Engineer: The target is quinol monooxygenase YgiN from Rhizobium, possibly one domain of it: MATNNNETAALAPTTYFIKFKVKPGKNADFEKAIGEVMDGVREKETGNVYCDLLRFPEDHQTYAIVERFKDVEASAIHAEGEHIETFKAAILKNDLLDGPPEVQDLAFIRSK

The starting nanobody, numbered sequentially, is: EVQLVESGGGLVQAGGSLRLSCVASGITVSLKQLAWYRQPPGNERDWVATILGDMTFYADSVKGRFTVSRDNAKNTLYLQMNSLEPEDTATYYCWDYQSRIWGQGTLVTVSS

Analyst: All structures and outcomes here come from computer prediction, and none is confirmed by experiment.

Engineer: I'm tempted to drop Y97R, in the nanobody's CDR3. Would I miss a better binder?

Analyst: No, drop it; predicted binding declines sharply. Y97 packs against target E102. Arginine might seem a natural partner for glutamate, but no reliable pose emerges, so contacts can't explain the loss.

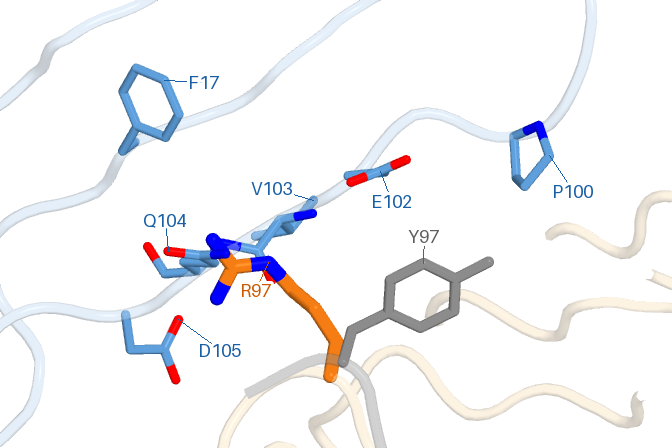
Y97R overlaid on the earlier pose near target E102, with old side chains gray, new ones orange and target residues blue. These views use one predicted model apiece and draw its polar contacts as dashes; some don't hold up in repeat predictions, and the text doesn't count them.

Engineer: Does Q33K in CDR1, with M55V in CDR2, do anything to binding?

Analyst: Yes, it greatly weakens predicted binding. Q33 hydrogen-bonds to the target backbone at P101 and V103, and M55 lies against target K88 and L92. The variant has no dependable pose, and neither swap can be blamed individually.

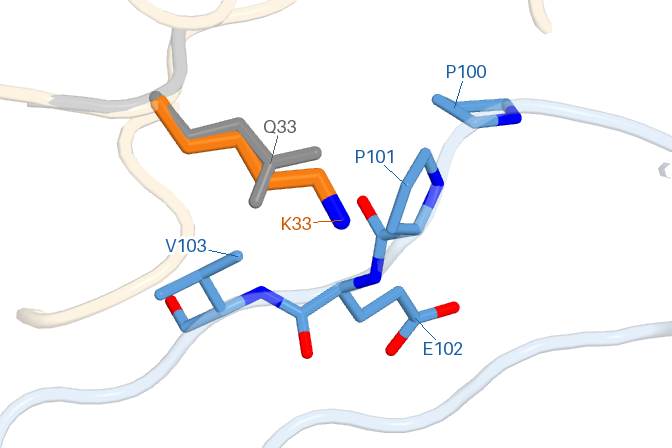
Q33K overlaid on the earlier pose, beside target P101 and V103.

Engineer: Might L52W in CDR2, with Y97L, bind more poorly?

Analyst: No; it should bind better, in a different modelled pose. L52 meets only target P101, whereas tryptophan also spans F87, K88 and I91, plausibly burying more nonpolar helix surface. Binder residue 97 moves from target E102 to V103. The swaps share the credit, and both carry forward.

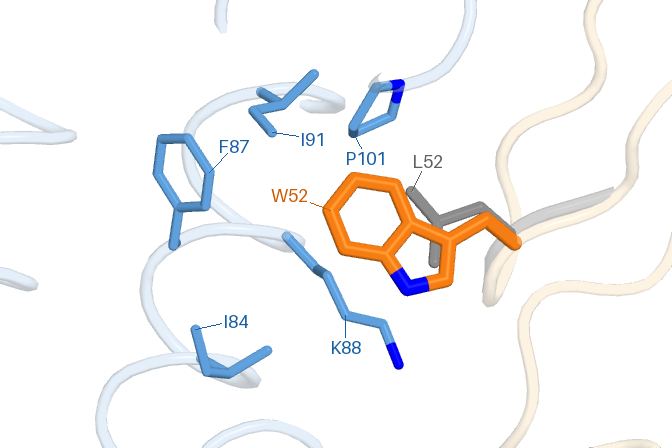
L52W by target F87, K88, I91 and P101, with the old binder overlaid on the new pose.

Engineer: Would skipping Q33F with R100N, in CDR3, cost me a better binder?

Analyst: No, predicted binding declines. Phenylalanine packs against target P100 and P101, which Q33 only grazes in this pose. But neutral asparagine gives up R100's salt bridge to target D105, which may outweigh that packing.

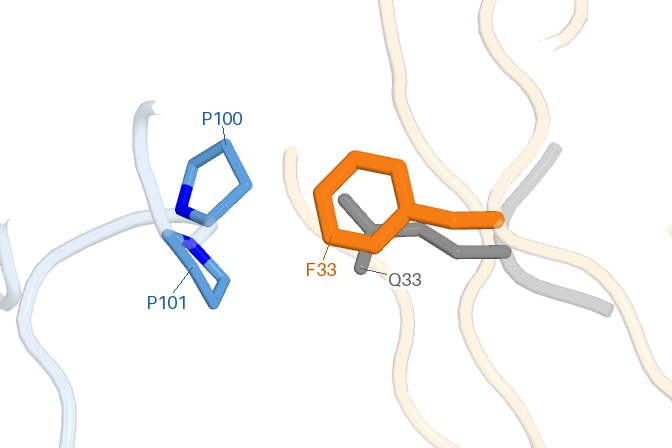
Q33F beside target P100 and P101.

Engineer: Does F57W, in CDR2, affect binding at all?

Analyst: Yes, it strengthens predicted binding. Both rings rest on target G99 and P100, but tryptophan also reaches target L97 and hydrogen-bonds to its backbone. The larger ring and its NH, which phenylalanine lacks, probably suit this loop. F57W joins the best design so far.

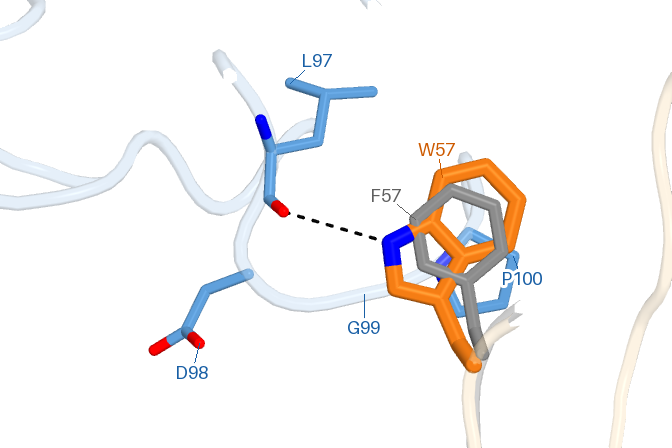
F57W against target L97, G99 and P100.

Engineer: Should I expect poorer binding from W52L with W57F?

Analyst: Yes, far poorer binding is expected, in a different pose. L52 meets target P101 and V103 but leaves the helix, and F57 loses the hydrogen bond to target L97. Y97L remains, so it apparently can't sustain the gains alone.

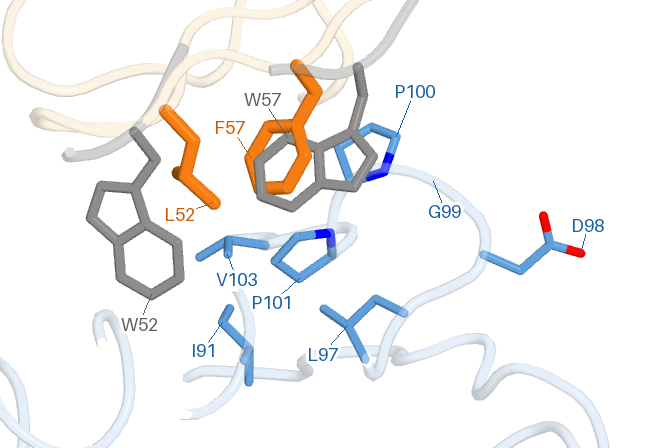
W57F and W52L near target I91, L97, P100, P101 and V103.

Engineer: Suppose I drop W57F with R100K. Am I missing an improvement?

Analyst: No, predicted binding falls, and the pose shifts. Lysine keeps the salt bridge to target D105, while F57 again loses its hold on target L97. Given the earlier single swap, I suspect position 57, though lysine may contribute.

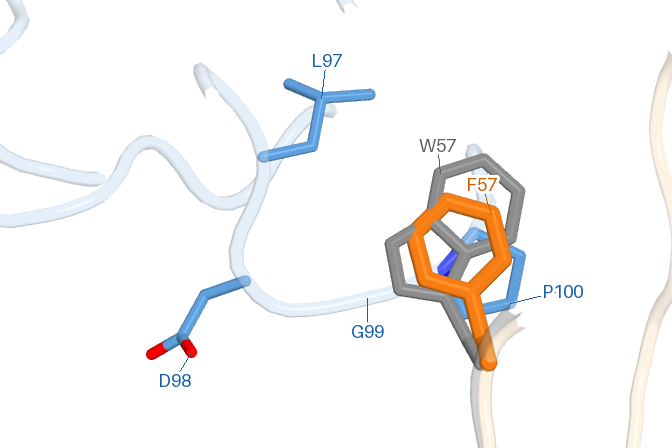
W57F beside target L97, G99 and P100.

Engineer: Does W52L with R100Q make any difference?

Analyst: Yes, predicted binding is much weaker. Leucine merely brushes target P101 and V103, and glutamine loses the bridge to D105. As the pose shifts, binder K32 also loses its salt bridge to target E80. New contacts from Q33 and W57 to target P101 apparently don't compensate.

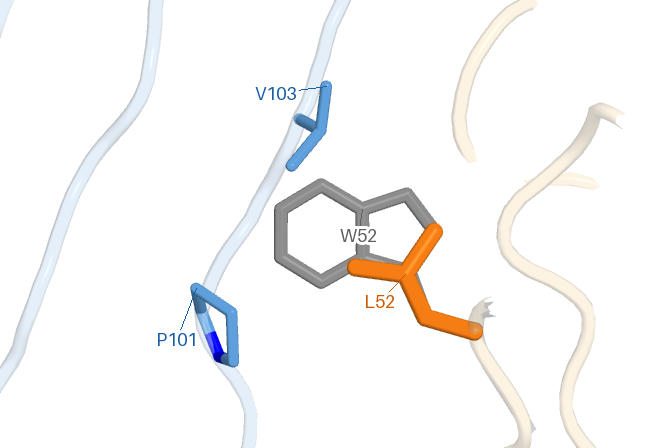
W52L near target P101 and V103, with the old binder overlaid on the new pose.

Engineer: Might L31I, in CDR1, bind more poorly?

Analyst: No; predicted binding is similar. Either side chain only skims target E85 and K88, so moving the branch probably changes little. L31 stays.

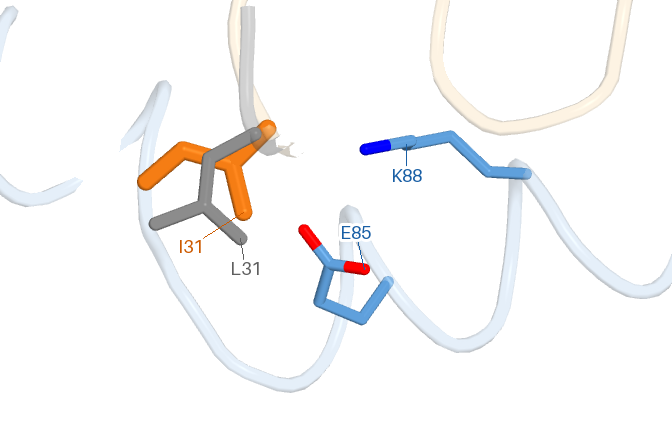
L31I near target E85 and K88.

Engineer: I'm inclined to leave out W57L. Would I lose a better binder?

Analyst: No, predicted binding drops steeply. Leucine can't supply the hydrogen bond and makes only glancing contact with target I91, L97 and P101. The pose shifts: W52 loses target F87 and I91, K32 loses E80, and binder K63 nears the like-charged target K23. W57 seems to steady the whole interface.

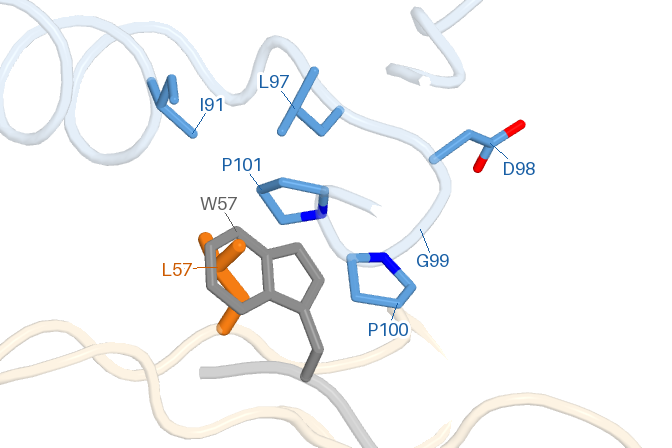
W57L near target I91, L97 and P101.

Engineer: Does K32Y in CDR1, with M55V, change binding?

Analyst: Yes, it strengthens predicted binding. Tyrosine replaces the salt bridge to target E80 with a hydrogen bond and packing. Valine keeps target I91 and L92 but releases K88. Binder L31 now packs against E80 and bonds to K88 through its backbone, and Q33 bonds to the P101 backbone. CDR1 may be better seated, though neither swap is isolated. Both enter the best design so far.

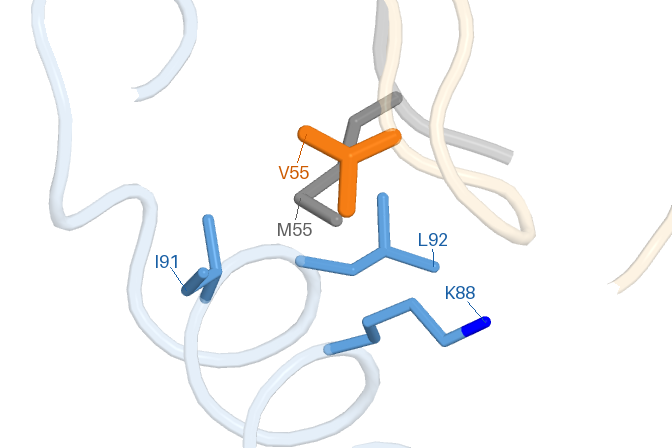
M55V beside target K88, I91 and L92.

Engineer: Could Y32F with G53F, in CDR2, weaken binding?

Analyst: Yes, much poorer binding is expected. Lacking the hydroxyl, F32 loses target E80. F53 packs against target K88, which glycine hardly reaches, but the pose shifts, L31 loses both contacts and W52 loses target I84. The missing hydroxyl, the added bulk or both could be responsible.

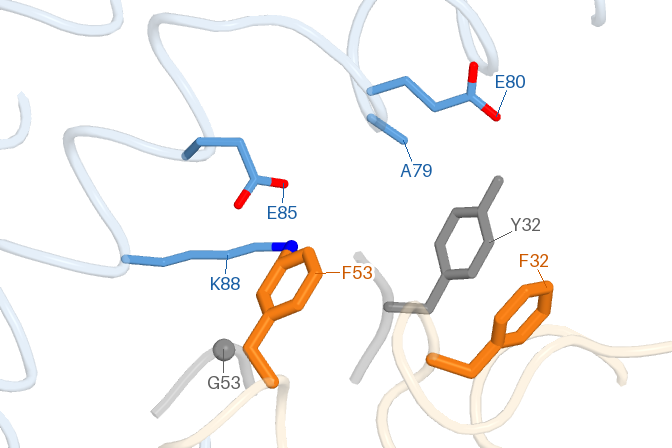
Y32F and G53F near target E80 and K88.

Engineer: If I drop Q33A, do I miss a better binder?

Analyst: No, predicted binding declines. Glutamine hydrogen-bonds to the backbone of target P101, while alanine, probably too short, makes no lasting contact.

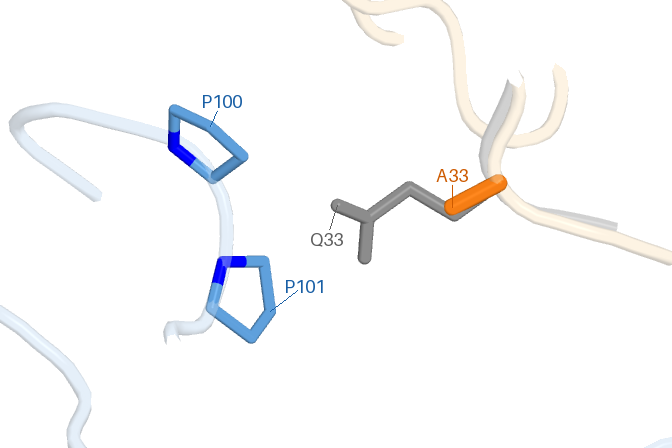
Q33A near target P100 and P101.

Engineer: Does L31W do anything to binding?

Analyst: Not really, it's predicted to be neutral. Tryptophan still packs against target E80, and losing the backbone hydrogen bond to K88 carries no evident net cost. L31 stays.

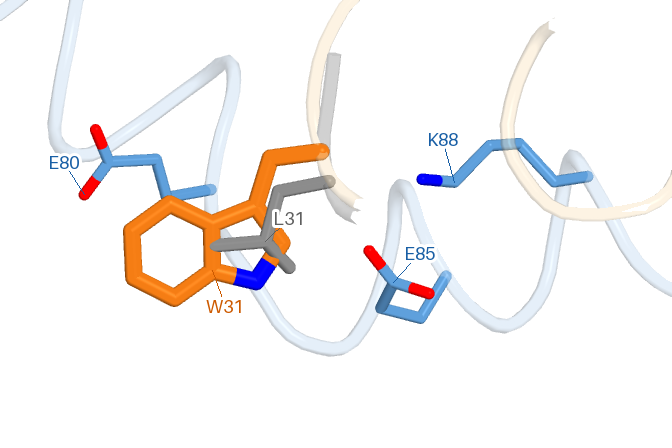
L31W near target E80, E85 and K88.

Engineer: Might D54N, in CDR2, bind more poorly?

Analyst: No; binding is expected to be similar. D54 bridges to target K88 in the starting pose, but here it only grazes L92, as does asparagine. Its charge seems dispensable now, and D54 stays.

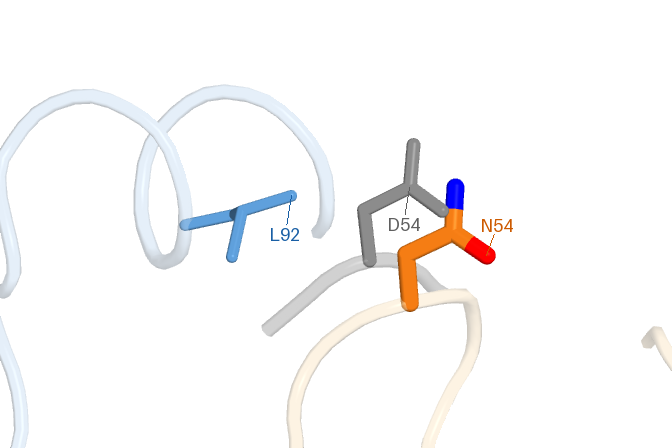
D54N near target L92.

Engineer: Would dropping Y32L with T50S, in CDR2, mean missing an improvement?

Analyst: No, predicted binding falls. Serine keeps threonine's contact with target P100, but L32 loses E80 and L31 loses its bond to K88. That echoes the Y32F design and points toward the hydroxyl, though both designs include a second swap.

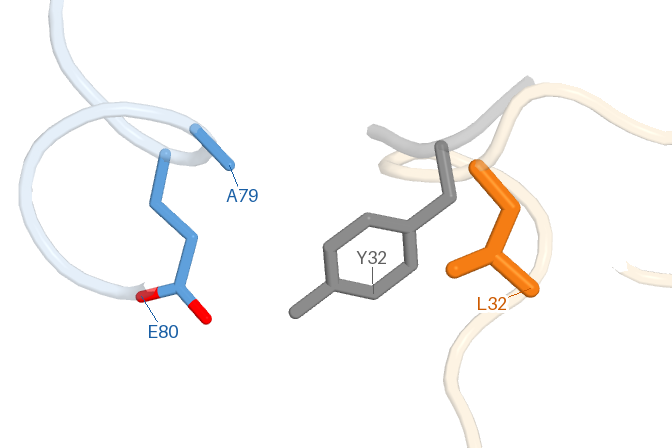
Y32L near target A79 and E80.

Engineer: Does L31P with Q33M affect binding?

Analyst: Not really, the prediction is about the same. Proline preserves the contacts with target E80 and K88. Methionine trades the hydrogen bond to target P101 for packing against it, so reach may matter more than polarity. Neither swap is kept.

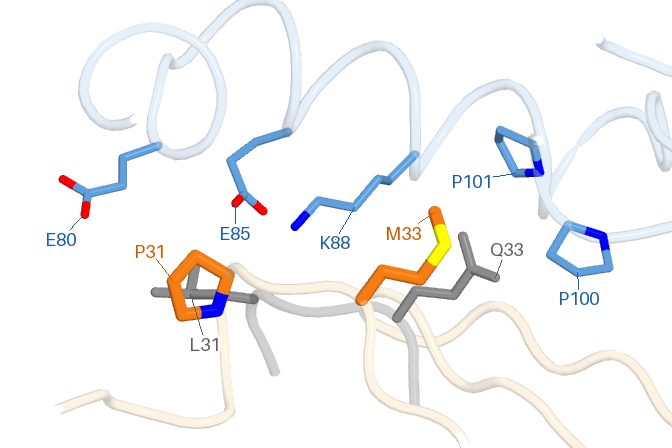
L31P and Q33M near target E80, K88 and P101.

Engineer: Which design is best overall?

Analyst: The one carrying K32Y, L52W, M55V, F57W and Y97L. It is predicted to bind far better than the start, with a confidently modelled interface: EVQLVESGGGLVQAGGSLRLSCVASGITVSLYQLAWYRQPPGNERDWVATIWGDVTWYADSVKGRFTVSRDNAKNTLYLQMNSLEPEDTATYYCWDLQSRIWGQGTLVTVSS

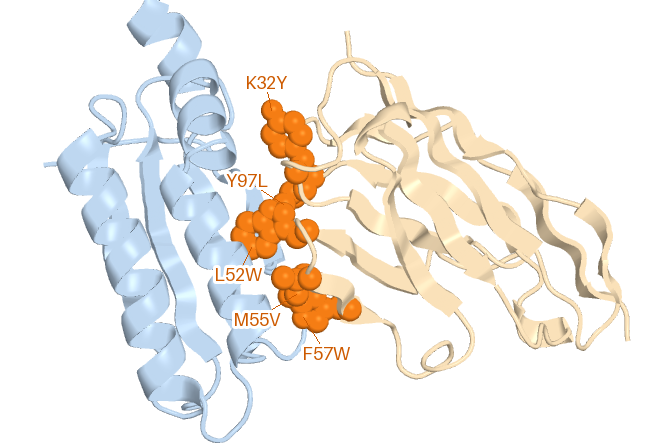
The final complex, with the target pale blue, the binder pale orange and side chains changed from the start as orange spheres.

Engineer: So what does this target want from a binder?

Analyst: The predictions favor two CDR2 tryptophans: W52 spanning target I84, F87, K88, I91 and P101, and W57 covering the L97 to P101 loop while hydrogen-bonding to its backbone. Around them, they favor Y32 bonding to target E80, a long uncharged side chain such as glutamine at 33 reaching P101, and a positive charge at 100 facing D105, though the evidence for 32 and 100 comes from paired swaps. Binder V55 and L97 add nonpolar contacts, while 31 and 54 look tolerant.

They argue against shrinking either tryptophan or putting alanine at 33, and against arginine at 97, at least in the starting design. Lysine at 33 and phenylalanine at 53 are also suspect, though neither appears alone.